The starting design was a helical minibinder of 73 residues that rested, mainly through its third and fourth helices, against a bacterial FmdB regulatory protein containing a zinc ribbon domain. None of these binders was made or tested; structures and outcomes alike are computed.

Target sequence: MCQSYKIACTCNQNEAEIFFGKMVLNETAIEEVYCPRCSQTVDSKHASRVWDNDWVLEMNLDVVRQYAGSMGISPQELTAEKVFDDGYATWVGITPDDTQRRNQERDQIQKLAKTDILAYYEAMKEWGLSREKRFSDEGWRKMRAYK

Starting binder: NKQLEILIKALANFTDYDDDEDFLEDLLDRHRSGELSFADAADELMDFVEKSYFFGFDLEKFFDDARDFISSQ

In silico complex, binder last:
């Protein structure tokens, strides 16, 4: 299973989940996350930052630089955007409402696994595709698609 | 649960990515050995589906390819 990391925004009201591709980076590469409320005071134009959907992720580029050889990125080109574009990281912002809705949806689908495997399969498929459309429409990045 | 194991096996047979196939086969083995309960195995399968977008897995093709196998059971 591919590695991921959850980190709360400085406001502690929202969190993000970061996904690490190709098993190169880990949570030590992540400095901070700013949700849309907190990101309004953050300058998004910085080599260490990625801006998606009014969320800002700040990477620790000193840590990331230690992996530059493994990622094939020259130190002069190393930015958080390059790391994401090359498929070594991606992410999604998560609100409490997202978590509650996700949990309710999963609970309903899990009940089918015990009694009706085809219904479980169809519900899981529909749920997964609905989430993919949401993430795509919101502009969250796929990792493997950029290879 | 035998129904869940059939689903996991069907899904593992039709993934295009070796790492995803390895995960699903390991999930199946852990459930068969008793290491994972039915609830934990189902939860891990849902976790896999939930994160598929971010790892670039073609979820629609995956489910469509596995559907005929599941229906034949």
């Amino acid at each position: 299973m591919c590695q991921s990391y959850k980190i709360a925004c400085t406001c502690n009201q929202n969190e993000a989940e970061i996904f690490f591709g190709k098993m190169v980076l880990n949570e030590t590469a992540i400095e901070e996350v700013y949700c849309p409320r907190c990101s309004q005071t953050v300058d998004s134009k910085h080599a260490s930052r990625v801006w998606d959907n009014d969320w800002v992720l700040e990477m620790n580029l000193d840590v990331v630089r230690q992996y530059a050889g493994s990622m094939g990125i020259s130190p002069q080109e190393l930015t958080a955007e390059k790391v994401f574009d090359d498929g070594y990281a991606t992410w999604v912002g998560i609100t409490p409402d997202d978590t509650q809705r996700r949990n309710q949806e999963r609970d309903q689908i899990q009940k089918l696994a015990k009694t009706d495997i085809l219904a479980y399969y169809e519900a899981m498929k529909e749920w997964g595709l609905s989430r993919e459309k949401r993430f795509s429409d919101e502009g969250w990045r796929k990792m493997r698609a950029y290879k | 649960n035998k129904q869940l194991e059939i689903l996991i096996k069907a899904l593992a047979n039709f993934t295009d990515y070796d790492d995803d196939e390895d995960f699903l086969e390991d999930l199946l083995d852990r459930h068969r050995s008793g290491e994972l309960s039915f609830a934990d195995a189902a939860d891990e399968l849902m976790d896999f589906v939930e994160k598929s977008y971010f790892f670039g897995f073609d979820l629609e093709k995956f489910f469509d390819d596995a559907r005929d196998f599941i229906s034949s059971q």

On the binder's helix 3, L45, M46 and V49 lay against a hydrophobic patch around the target's M124, while D43, D47 and E50 paired with target arginines. At that helix's end, Y53 and F54 flanked the target's F135. Helices 1 and 4 met around the target's Y121. Each variant put substitutions into the best binder so far, called the template.

Swapping in L11V+D43E+L45M+Y53E was predicted to leave a weaker binder. The binder's Y53 had rested on the target's E132, F135, S136, W140 and K142. Glutamate formed a salt bridge with target R131 but kept only F135 from that set. Since the new side chains at 43 and 45 retained the old contacts, and position 11 had hardly any to lose, the missing ring was the likeliest cause.

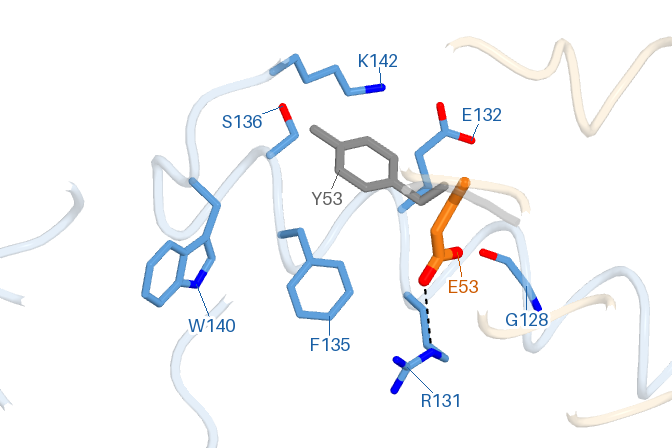
Y53E near the target's R131, F135 and W140, with the old side chain gray, the new one orange and target residues blue. Here and below, any dashes link polar atoms that lie close in one sampled model; the description keeps to bonds found in a majority of the models.

Given M46Y+Y53K, the variant was expected to fall far short of the template. The binder's flexible M46 had fitted among the target's R106, I109, Y120, M124 and W127, whereas tyrosine reached only R106 and M124, perhaps being too rigid for the hollow. Lysine at 53 found no lasting partner, so either substitution could have done the damage.

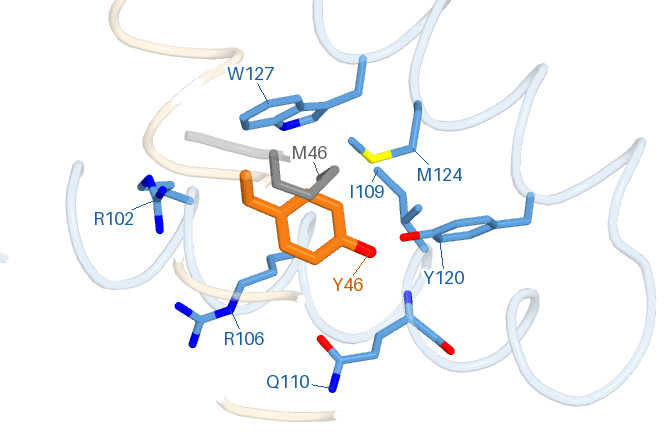
M46Y among the target's R106, I109, Y120, M124 and W127.

The Q3H+E50L+F54T+G56M change sharply decreased predicted affinity, and the binder shifted on the target. Leucine at 50 could not replace glutamate's salt bridges to the target's R102, R106 and R131. Threonine at 54 lost the ring's hold on target F19, T90, V92 and F135, and histidine at 3 left target I117. Methionine at 56 reached target M143, apparently too little to compensate.

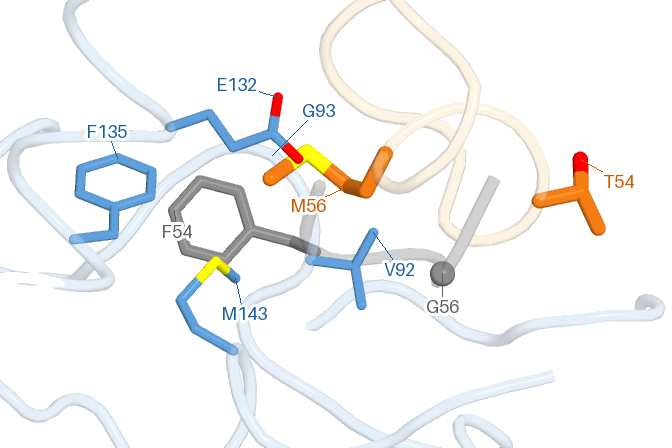
F54T and G56M near the target's V92, F135 and M143, with the old binder laid onto the new pose.

I read L45K+F54M as a large loss for predicted binding. Lysine at 45 put a charge where leucine had covered the target's M124, and only grazed that residue. Methionine at 54 kept the target's F19 and T90 but lost V92 and F135, suggesting that a slender hydrophobic chain filled this pocket less well than a ring.

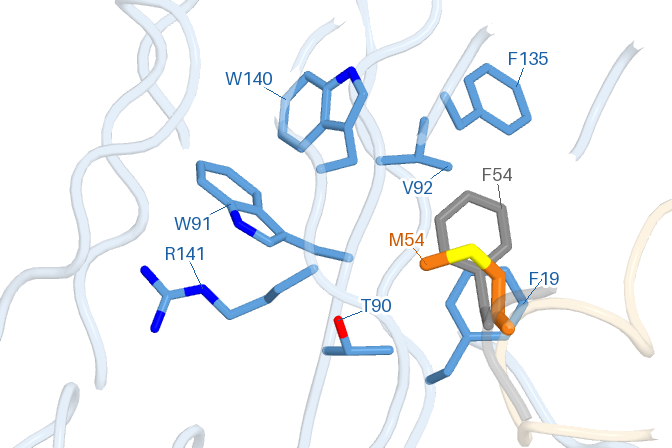
F54M beside the target's F19, T90, V92 and F135.

Introducing F55A+I70M left a stronger binder in the prediction, and this became the template. Alanine gave up most of the packing of the binder's F55 against the target's C2, F19 and M143, while methionine at 70 lay on target Y121 as isoleucine had. Meanwhile, the binder's D20, F48 and K51 gained contacts with the target's M1. Removing the ring may have made room for the target's N-terminus, although neither substitution was tried alone.

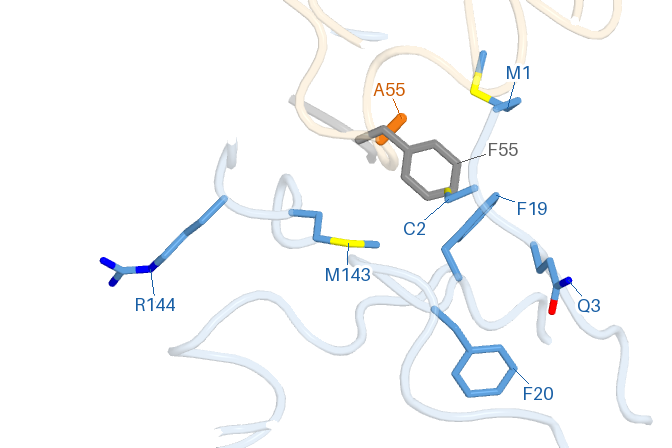
F55A near the target's M1, C2, F19 and M143.

With D19L+E50R, the variant was expected to bind less well than the template. Leucine at 19 gained contacts with the target's M1 and M23. Arginine at 50 paired with target E17, but it gave up glutamate's salt bridges and brought positive charge close to target K6 and R102. The binder's D47 also lost target R106. Reversing a charge beside so basic a patch probably outweighed the gains.

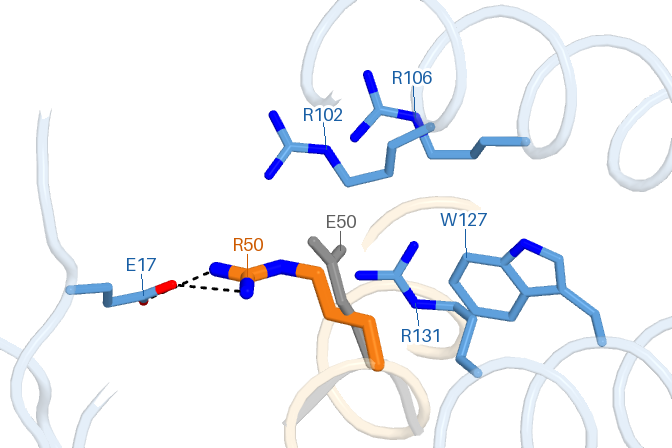
E50R among the target's E17, R102, R106, W127 and R131.

Within the binder, L11F+Y53F increased predicted affinity, and both were carried forward. Leucine at 11 had made no steady contact, whereas the larger phenylalanine reached the target's M124. At 53, losing the hydroxyl removed hydrogen bonds to the target backbone, yet the ring stayed on target E132, F135, R141 and K142. Those bonds thus seemed dispensable, and the added hydrophobic cover from helix 1 may have supplied the gain.

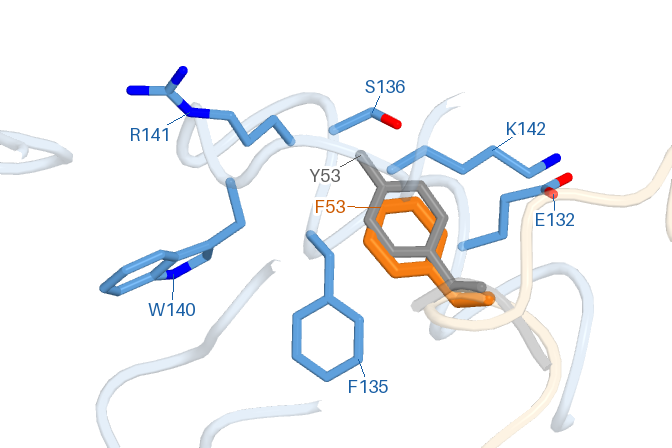
Y53F beside the target's E132, F135, R141 and K142.

F38L+F57I+R67D+M70I came out as a gain for modelled binding and gave the next template. Aspartate at 67 hydrogen-bonded to the target's Y121 and formed a salt bridge with K125, which arginine could not do, although it sat near the target's acidic E122. Leucine at 38 traded target A113 and K114 for I117, and positions 57 and 70 kept their contacts. The new charge pair was a plausible contributor, but its share could not be separated from the rest.

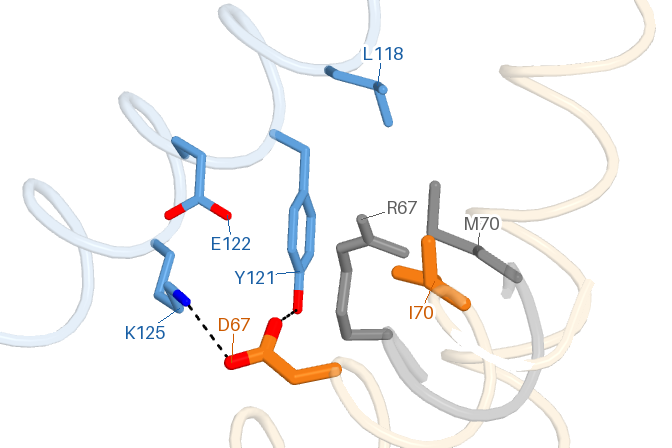
R67D and M70I near the target's L118, Y121, E122 and K125.

Swapping in D19F+D64S was predicted to weaken the binder. In this template, the backbone of the binder's D19 hydrogen-bonded to that of the target's M1. Phenylalanine lost that bond and found nothing to pack against, and the binder's Y17 left target Y146. Position 64 had no steady contact before or after, which pointed tentatively to 19.

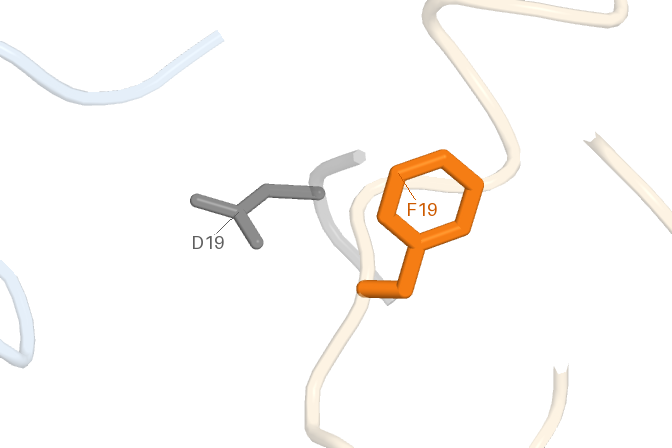
D19F, with the old binder laid onto the new pose and no target residue close enough to be drawn.

Given M46L+S52A, the variant was expected to roughly equal the template, which was retained. Leucine reproduced methionine's packing on the target's R106, I109, Y120, M124 and W127, as might be expected of an aliphatic side chain of similar volume. Neither serine nor alanine at 52 engaged the target steadily.

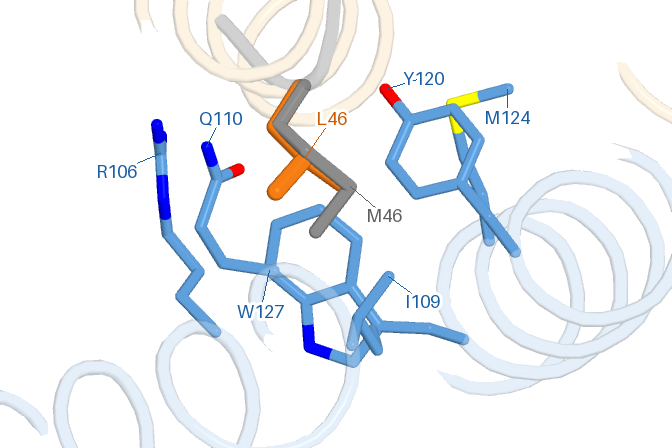
M46L among the target's R106, I109, Y120, M124 and W127.

The M46E+F53Y+L59K+F63Y change lowered computed affinity. Glutamate at 46 made polar bonds to the target's R106, Q110 and Y120 but abandoned I109, M124 and W127. Lysine at 59 likewise traded packing on target G128 and L129 for a hydrogen bond to the G128 backbone and contact with E132. Tyrosine at 53 regained its bond to the backbone of target W140 but packed less widely, and position 63 kept its partners. The new polar bonds seemed not to repay the lost hydrophobic contact.

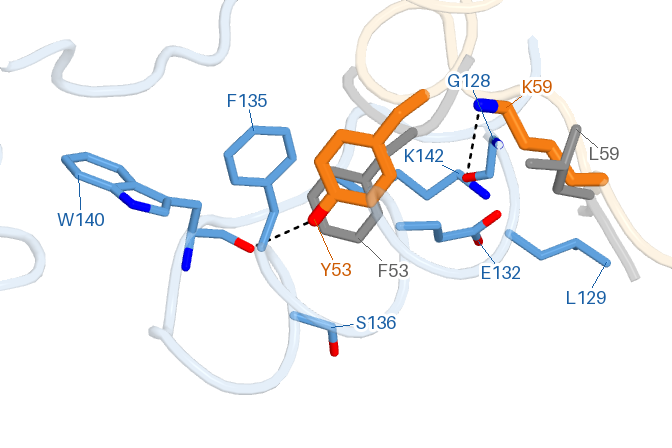
F53Y and L59K near the target's G128, L129, E132, F135 and W140.

As I see it, L7V+A39L made no real difference to predicted binding, and the template stood. The shorter valine at 7 kept the target's Y121 but no longer reached I117 or Y120. Leucine at 39 added packing on target Q110 and K114. The two effects might have cancelled, or both might have been small.

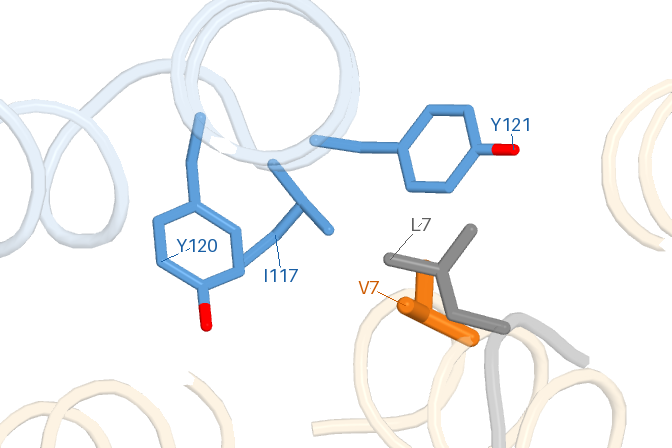
L7V beside the target's I117, Y120 and Y121.

Putting in Q3E+F53P+A55Q+A66T left a weaker binder in the model. Proline at 53 replaced a broadly packed ring with glancing contact, and it may also have distorted the helix end, since the binder's F54 lost target T90. Glutamine at 55 gained the target's M1 and C2, threonine at 66 gained target Y121, and position 3 stayed on target I117, so the proline was the main suspect.

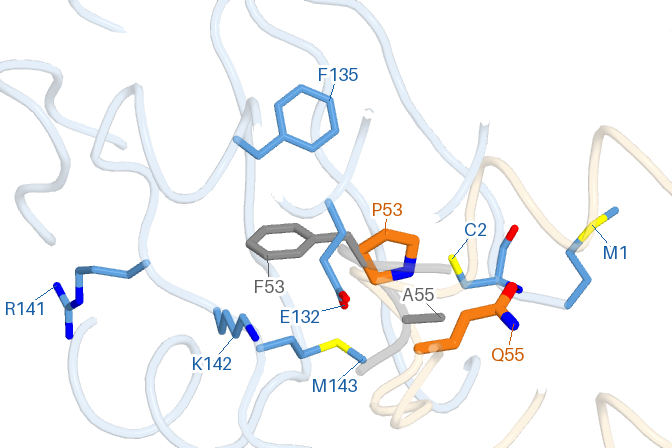
F53P and A55Q near the target's M1, C2, E132, F135 and M143.

With A39L+S71A, the variant was expected to match the template and was not carried forward. Leucine at 39 again lay on the target's Q110 and K114, while position 71 stayed out of contact. Extra packing on these polar side chains seemed worth little, which suggested that shortening the binder's L7 had also cost little.

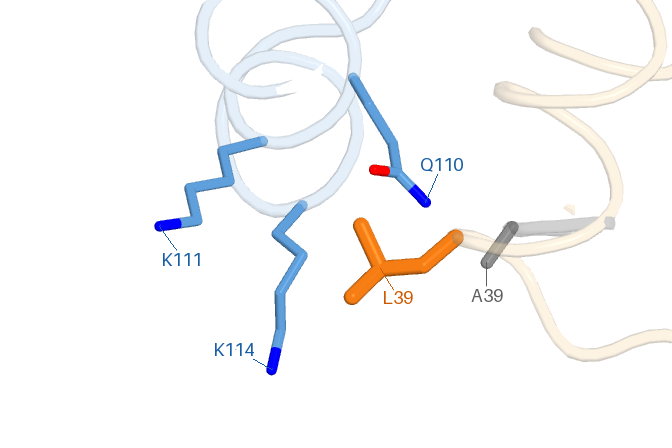
A39L beside the target's Q110, K111 and K114.

Within the binder, D19F+M46L decreased predicted affinity. Leucine at 46 again preserved methionine's contacts. Phenylalanine at 19 again lost the backbone bond to the target's M1, and the binder's F23 left that residue too. Because M46L had been tolerated earlier, D19F was the probable cause.

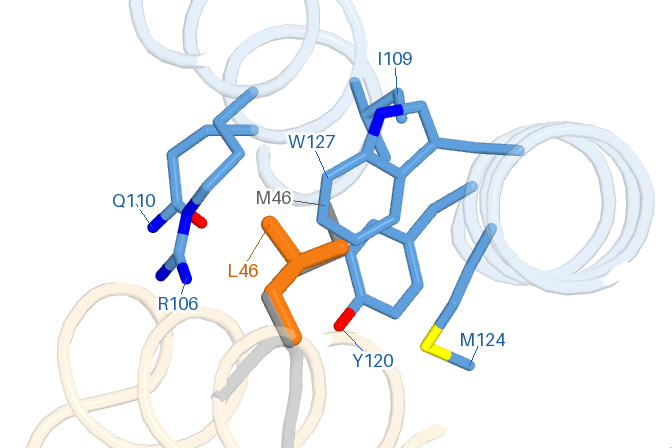
M46L with the target's R106, I109, Y120, M124 and W127 around it.

I took A39L+D43N+V49F+K51R to be a large loss for computed binding. Asparagine at 43 reduced a salt bridge with the target's R106 to a hydrogen bond, and arginine at 51 exchanged target F19 for S4. Phenylalanine at 49 kept target M124 and W127 and added G128, but its bulk may have pushed the helices off the surface, as the binder's L7 lost target I117 and Y120. Only A39L had previously looked harmless.

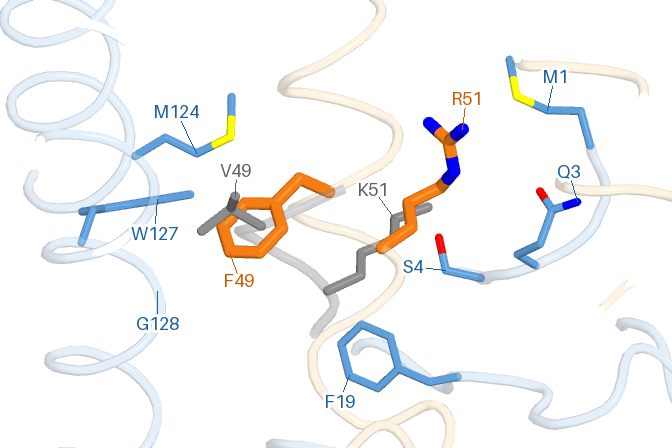
K51R and V49F near the target's M1, S4, F19, M124 and W127.

Swapping in Y17M+D19M+L45F+F54Y was predicted to leave a much weaker binder. Methionine at 17 lost tyrosine's packing on the target's A145 and Y146, and methionine at 19 exchanged the bond to target M1 for packing on target C2 and F19. Position 45 stayed on target M124. Tyrosine at 54 hydrogen-bonded to target E17 but lost F135, as the earlier replacements there had.

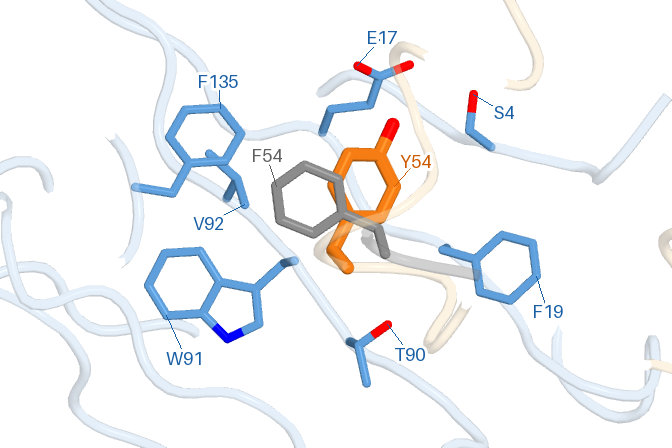
F54Y among the target's E17, F19, T90, W91, V92 and F135.

The best design overall was therefore the template carrying L11F+F38L+Y53F+F55A+F57I+R67D, with position 70 back at isoleucine. It was predicted to bind far better than the starting design, through a confidently modelled interface.

Final binder: NKQLEILIKAFANFTDYDDDEDFLEDLLDRHRSGELSLADAADELMDFVEKSFFAGIDLEKFFDDADDFISSQ

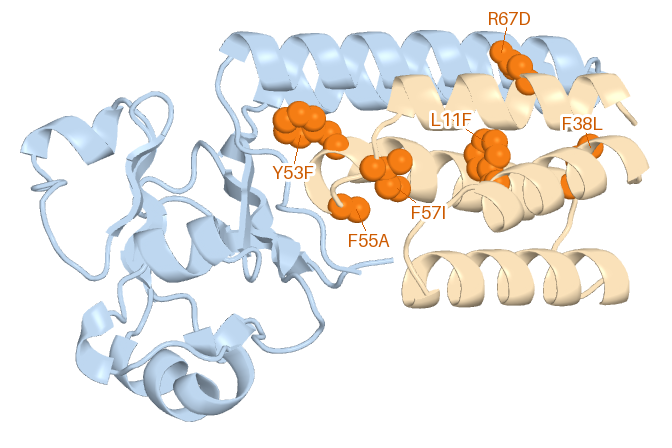
The final complex, with the target pale blue, the binder pale orange and side chains that differ from the start shown as orange spheres.

For this target, the predictions favored a hydrophobic center with acidic edges, though every inference came from combined substitutions. The patch around the target's Y120, M124 and W127 suited methionine or leucine at binder position 46, leucine at 45 and valine at 49. Binder phenylalanines at 53 and 54 suited the surfaces beside the target's F135, and those at 11 and 63 covered target Y121. Acidic side chains at binder positions 43, 47 and 50 complemented the target's arginines, as aspartate at 67 did its K125. Near the target's two ends, the favored design had a small residue at binder position 55, aspartate at 19 and tyrosine at 17. The predictions argued against putting charge or extra bulk at binder positions 45, 46 and 49, removing the ring at 53, replacing F54, giving up the acids at 43 or 50, or making 19 hydrophobic.